Researcher: An arginine among tyrosines marks the site on our target, a VRR-NUC domain-containing protein: MIKESVLEQRLVKGAKNLDCFVRKIQFISHNGCPDRLLITPTGYLFWVEMKTAKGRLSTAQRRELELLQRYGQRIYVLTSVGEIDGFLEMLKCYLT

The starting antibody Fv is: VH: QVQLVQSGAEVKKPGSSVKVSCKASGGTFLDFGIHWVRQAPGQGLEWMGIINPRTGKTYYNQRFKGRVTITADESTSTAYMELSSLRSEDTAVYYCAREPLGGRGGQAFDVWGQGTLVTVSS VL: DIVMTQTPLSLSVTPGQPASISCRSSQSVLVEPGVTFLHWYLQKPGQSPQLLIYEASKRFSGVPDRFSGSGSGTDFTLKISRVEAEDVGVYYCMQSKPSQRTFGQGTKLEIK

Predicted structure:
Amino acid sequence: MIKESVLEQRLVKGAKNLDCFVRKIQFISHNGCPDRLLITPTGYLFWVEMKTAKGRLSTAQRRELELLQRYGQRIYVLTSVGEIDGFLEMLKCYLT
Amino acid sequence: QVQLVQSGAEVKKPGSSVKVSCKASGGTFLDFGIHWVRQAPGQGLEWMGIINPRTGKTYYNQRFKGRVTITADESTSTAYMELSSLRSEDTAVYYCAREPLGGRGGQAFDVWGQGTLVTVSS
Amino acid sequence: DIVMTQTPLSLSVTPGQPASISCRSSQSVLVEPGVTFLHWYLQKPGQSPQLLIYEASKRFSGVPDRFSGSGSGTDFTLKISRVEAEDVGVYYCMQSKPSQRTFGQGTKLEIK
Repeated sequence: MIKESVLEQRLVKGAKNLDCFVRKIQFISHNGCPDRLLITPTGYLFWVEMKTAKGRLSTAQRRELELLQRYGQRIYVLTSVGEIDGFLEMLKCYLT
Repeated sequence: QVQLVQSGAEVKKPGSSVKVSCKASGGTFLDFGIHWVRQAPGQGLEWMGIINPRTGKTYYNQRFKGRVTITADESTSTAYMELSSLRSEDTAVYYCAREPLGGRGGQAFDVWGQGTLVTVSS
Repeated sequence: DIVMTQTPLSLSVTPGQPASISCRSSQSVLVEPGVTFLHWYLQKPGQSPQLLIYEASKRFSGVPDRFSGSGSGTDFTLKISRVEAEDVGVYYCMQSKPSQRTFGQGTKLEIK
């Protein structure tokens, strides 16, 4: 089982290598904010939550992600190296 | 109302270069990628390349590598495509087209210029 | 490059009848669940191309609802439920999944 911090570091490094804008984010007055916001050079925005394979979304996280989806946002919950690498490969379609 | 207005028709000799302009009006220039697409007489559409005017990054169709240069001038809201070492096979209508950045309309070209005929003949 | 193949290359239709145009890609153009980088354009005689359908099935603003797009993966279809005289022209599919864009060969639609 790979630690969440190692998974997150892989995501961040990979996204930066693709020239994406990457920030760790927090909502000041709301619980459940996803871990990271990513923006491609072409302006496509992604919300990413990192979990281990055994990790679970809290009630606040699940509620916030559902709300973001209702506003048309791209939500990804990534739990493995394979899922991270698949996500990074998909990001290549948004670079130009 | 958004428009892309291109420079006028050109007649060129083989071996020379042509530079076609594409002026965007009625919108925010930096919100769109600018593509160039050509169409030889009686033929289909051929994508040539793109510039992202915010970053200045360009990407070219490999079939034109070394002959196409795409530039943008934010101050005049104008993109340019220069094709060098012209051959008779380069006779075509050259279109600019825009792609909304930030996910609006996918990666489709929602507005096209009127086209610029470039004729290459001796 | 992803090769885009259209069939038929030419289509002659009686006004009021349906038309269907196929576009096949050499590789999948699905990017994310529900996001497919496949688009359709119409070039009317003497005009620049105009966008009809984007992301396989989304109708562009101002496009009549008799136009619809469908398909997934590598197989896509543009349908016109009832062809009108103004629909004459050449239809192109385009993929935008990799950084490169490629067009199909075009399908010429004529009125009988």

How do they meet?

Modeller: Every structure and outcome here is a computed prediction, not a measurement. Binder residues carry HC or LC for heavy or light chain, numbered sequentially along each; unprefixed residues are the target's.

LC E32 forms a salt bridge with R74 and hydrogen bonds with Y76 and Y94. LC V31 and LC F37 cover C93 and Y94, LC R101 hydrogen-bonds to T96, and CDR-H3 lies against T42. This design is our reference until a mutant improves on it.

Researcher: What about HC L101→R, LC V31→T and LC E32→D?

Modeller: That mutant is a poorer predicted binder, with no reliable placement. Aspartate may be too short to reach R74, while the other swaps put polar groups where hydrophobic ones meet T42 and C93.

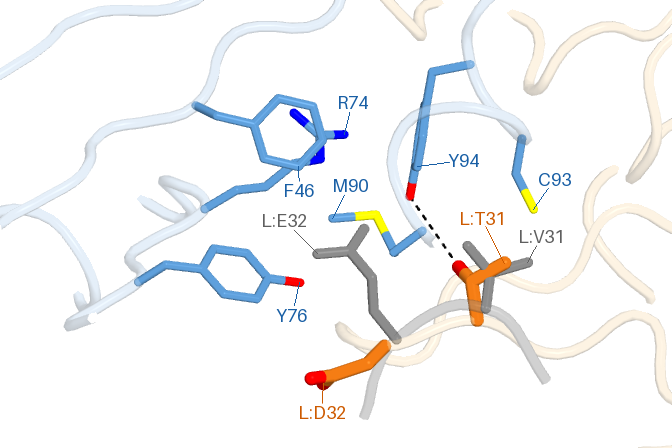
LC E32→D and LC V31→T near R74, Y76 and Y94, with old side chains gray, new ones orange and target residues blue. Throughout, dashed lines are the polar contacts of just the one model drawn; some don't hold up in repeat predictions, and the text doesn't count them.

Researcher: HC G106→I with LC K97→L?

Modeller: Predicted binding is essentially unchanged, so the reference stays. Leucine mostly gives up lysine's C93 contact, but LC P98 now meets K92 and C93, perhaps compensating.

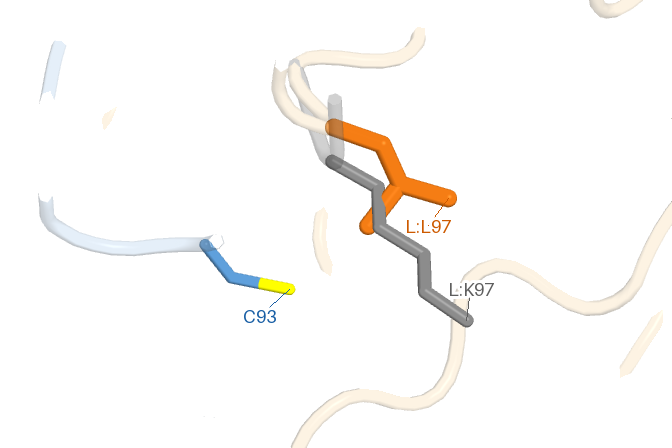
LC K97→L beside C93.

Researcher: And LC E32→W with LC F37→M, in CDR-L1?

Modeller: The modelled interaction gets weaker. Methionine keeps the C93 and Y94 contacts, and tryptophan spreads toward L78 and F87, but that packing apparently cannot replace glutamate's salt bridge and hydrogen bonds.

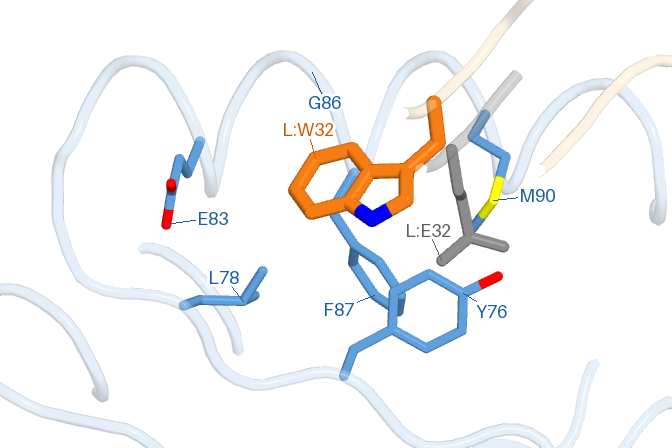
LC E32→W near Y76, L78, F87 and M90, with the old binder laid onto the new pose.

Researcher: How do LC E32→R, LC P33→I and LC S99→G fare?

Modeller: They give a large predicted loss, and the pose is uncertain. Arginine probably repels R74, and glycine removes a side chain that rests on T96.

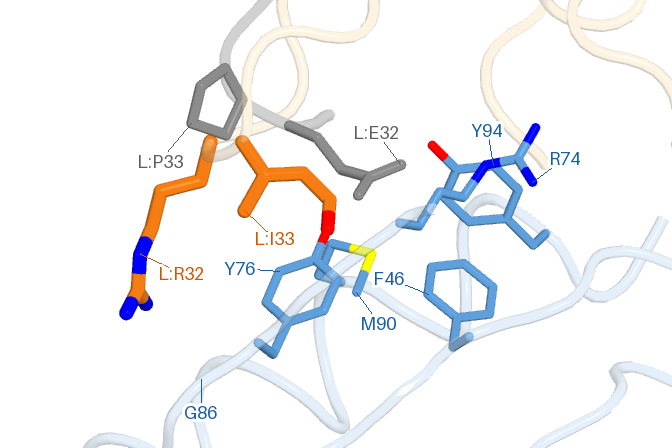
LC E32→R and LC P33→I near R74, Y76 and M90.

Researcher: LC V31→F with LC R101→S?

Modeller: This is expected to be a much weaker binder, and no dependable complex emerges. Phenylalanine may crowd the helix where valine fits, while serine probably cannot reach T96.

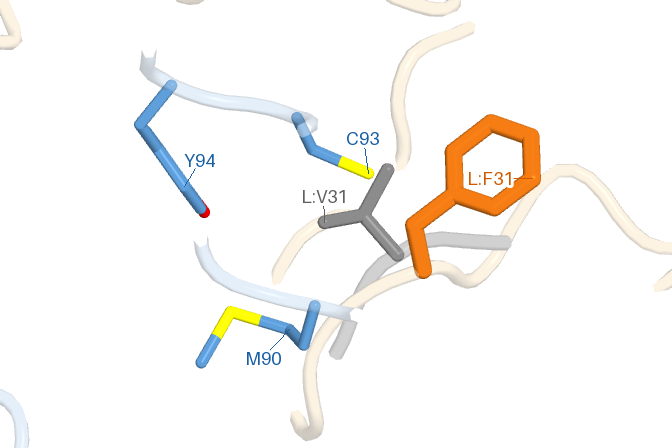
LC V31→F beside M90, C93 and Y94.

Researcher: What does HC N52→Y do alone, in CDR-H2?

Modeller: It makes a poorer predicted binder. Asparagine's hydrogen bond to the P41 backbone gives way to ring contacts with T42 and T96, suggesting that the small donor suits this loop better.

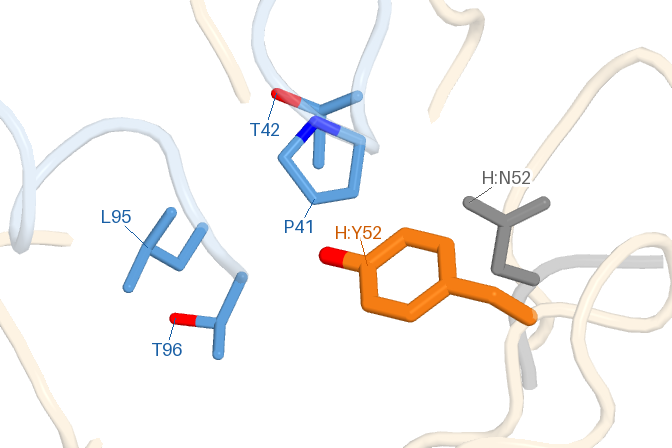
HC N52→Y near P41, T42 and T96.

Researcher: HC G106→Y, LC E32→K and LC S99→A?

Modeller: The modelled interaction gets far weaker, with no trustworthy pose. A positive charge again replaces the partner of R74, a plausible cause, though the other swaps may contribute.

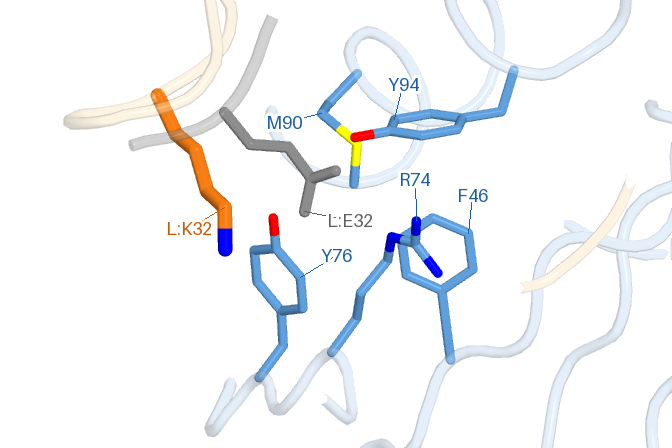
LC E32→K near R74, Y76 and Y94.

Researcher: Suppose HC L101→F accompanies LC R101→S?

Modeller: That is a predicted loss. Phenylalanine sits against T42 as leucine does, but serine loses arginine's hydrogen bonds to T96, making it the likelier cause.

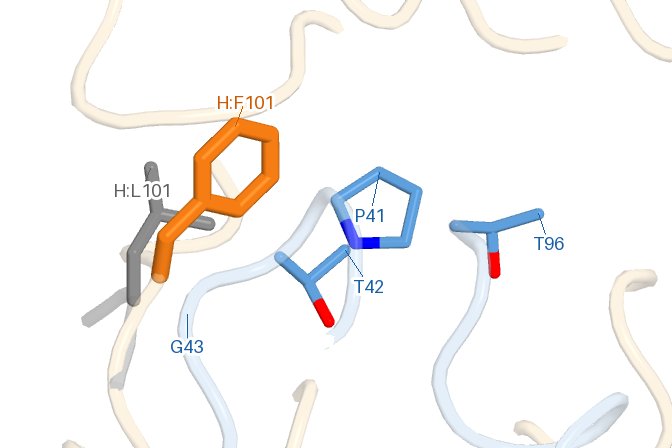
HC L101→F near P41, T42 and G43.

Researcher: HC P100→L, in CDR-H3?

Modeller: This is a better predicted binder and becomes the reference. Proline makes no lasting contact and leucine only grazes Y44, so contacts hardly explain it. Removing proline's backbone constraint may help the loop settle.

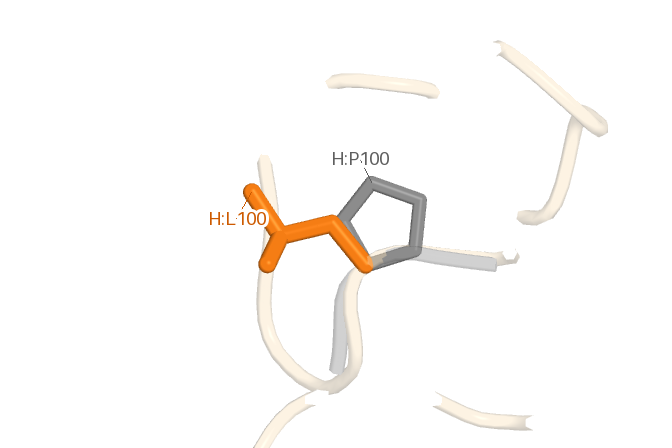
HC P100→L, with no target residue close enough to draw.

Researcher: HC I50→R, in CDR-H2?

Modeller: Expect a weaker binder. Arginine presses against T96, which isoleucine only brushes, so lost contact is no explanation. Confining a bulky charge there may be costly.

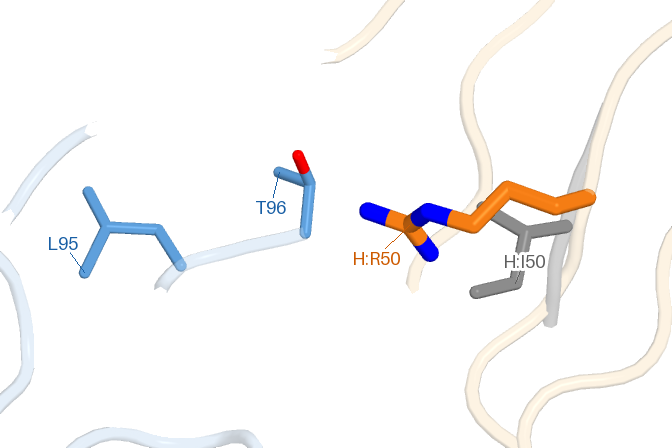
HC I50→R beside L95 and T96.

Researcher: What about LC V35→Y with LC R101→E?

Modeller: The predicted loss is large, and the placement is unresolved. Glutamate cannot donate arginine's hydrogen bonds to T96, and tyrosine may be too bulky where valine skims Y94.

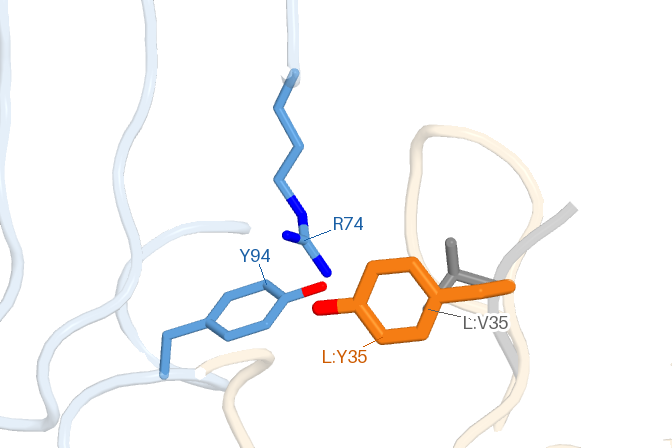
LC V35→Y near R74 and Y94, laid onto the earlier design's pose.

Researcher: HC G56→D, LC V29→L and LC P98→T?

Modeller: The modelled interaction gets stronger, and all three join the reference. None touches the target steadily before or after, so the effect may be indirect, and no single swap can take credit.

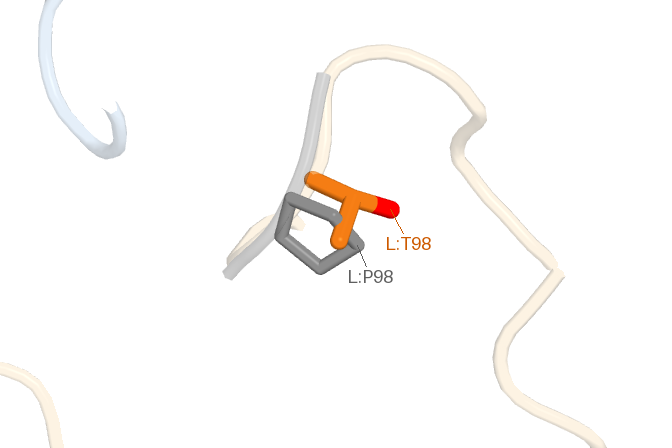
LC P98→T, with no target residue within drawing range.

Researcher: And HC G103→W with LC F37→V?

Modeller: Together they make a poorer predicted binder. Valine keeps C93 but loses Y94, as does LC V31, while tryptophan only brushes G43, Y44 and R74. Thinner coverage of the helix may be responsible.

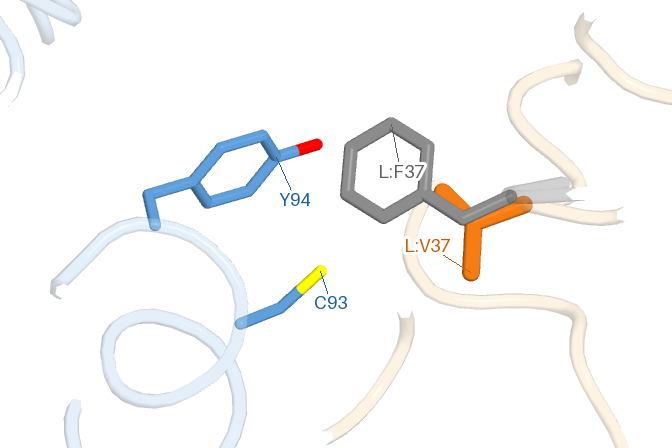
LC F37→V beside C93 and Y94.

Researcher: HC Y59→K with LC R101→K?

Modeller: A much weaker binder is expected. HC K59 still meets T96, but LC K101 loses the hydrogen bonds there, and CDR-H3 lets go of T42. Positive charge alone seems a poor substitute for arginine's branched donor group.

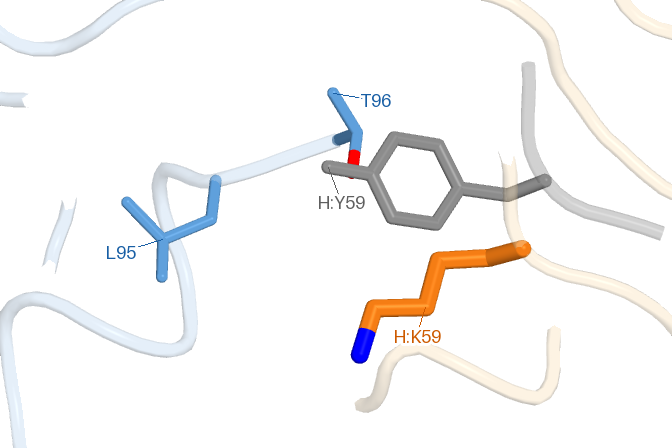
HC Y59→K beside L95 and T96.

Researcher: HC Y59→H with HC E99→N?

Modeller: That is a predicted gain, and both enter the reference. Histidine retains tyrosine's T96 contact, asparagine drops glutamate's faint one, and HC Q107 moves its hydrogen bond from the C93 backbone to Y44. That shift also appears in the neutral mutant, so the cause remains unclear.

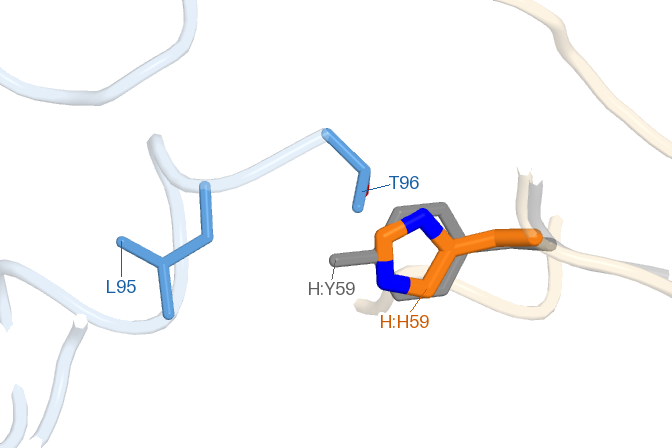
HC Y59→H beside L95 and T96.

Researcher: How about HC L101→T with LC E32→R?

Modeller: It is a far poorer predicted binder, lacking a credible pose. Repulsion from R74 again fits, though shrinking the side chain against T42 may also matter.

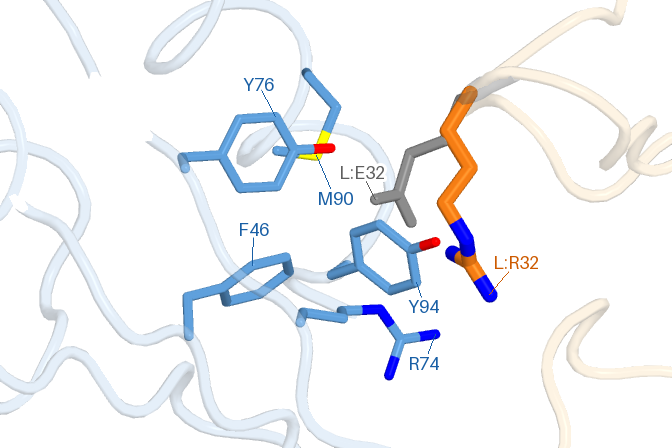
LC E32→R near R74, Y76 and Y94, laid onto the earlier design's pose.

Researcher: HC L101→Y, HC G103→P and LC S99→G?

Modeller: The modelled interaction weakens. Tyrosine keeps the T42 contact, but proline, rigid and without an amide hydrogen, loses glycine's backbone hydrogen bond to Y44. Serine's bond to T96 goes too, and either loss could matter.

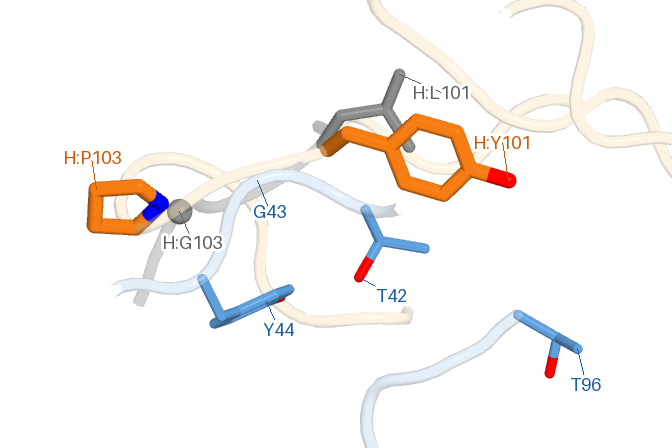
HC L101→Y and HC G103→P near T42, G43 and Y44.

Researcher: HC L101→N, HC R104→D and LC R101→H?

Modeller: These bring a large predicted loss. Asparagine still meets T42. Aspartate removes a like-charge pairing with R74, but also arginine's packing there and its hydrogen bond to the G72 backbone. Histidine touches T96 without hydrogen-bonding. The lost bonds probably outweigh any electrostatic relief.

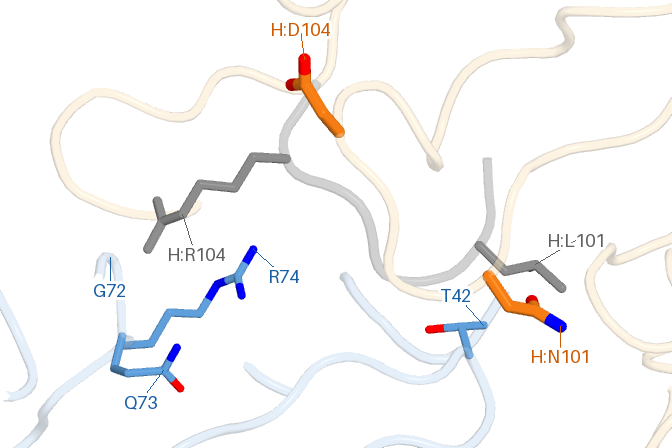
HC R104→D and HC L101→N near T42, G72 and R74.

Researcher: Which design is best overall?

Modeller: The one carrying HC G56→D, HC Y59→H, HC E99→N, HC P100→L, LC V29→L and LC P98→T. It is a far better predicted binder than the start, with a confidently modelled interface: VH: QVQLVQSGAEVKKPGSSVKVSCKASGGTFLDFGIHWVRQAPGQGLEWMGIINPRTDKTHYNQRFKGRVTITADESTSTAYMELSSLRSEDTAVYYCARNLLGGRGGQAFDVWGQGTLVTVSS VL: DIVMTQTPLSLSVTPGQPASISCRSSQSLLVEPGVTFLHWYLQKPGQSPQLLIYEASKRFSGVPDRFSGSGSGTDFTLKISRVEAEDVGVYYCMQSKTSQRTFGQGTKLEIK

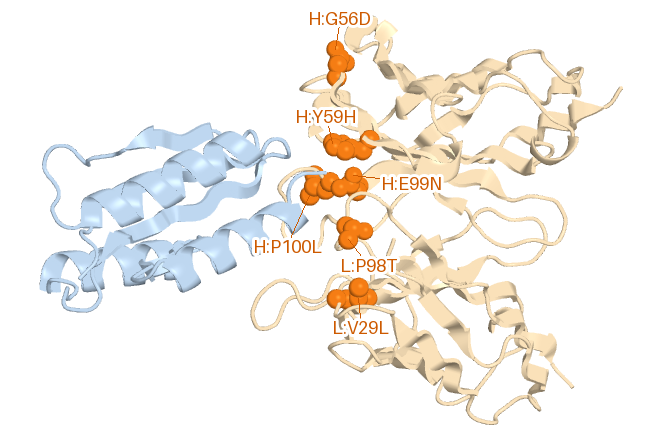
The final complex, target pale blue and binder pale orange, with side chains that differ from the start as orange spheres.

Researcher: What does this target want from a binder?

Modeller: The predictions favor a long acidic side chain, LC E32, facing R74, Y76 and Y94, and a long hydrogen-bond donor, LC R101, holding T96 alongside LC S99. Hydrophobic LC V31 and LC F37 cover C93 and Y94. Compact, polar HC N52 serves the P41 backbone, and HC K57 pairs with D19. In CDR-H3, HC L101 meets T42, HC G102 and HC G103 offer their backbones to T42 and Y44, and HC R104 reaches G72.

Most of these preferences are inferred from combined swaps. They argue against positive charge at LC 32, replacing LC R101, shrinking LC F37, or bulk at HC 50 and HC 52. The predicted gains come from keeping the polar anchors and adjusting nearby loop positions, most of which scarcely contact the target.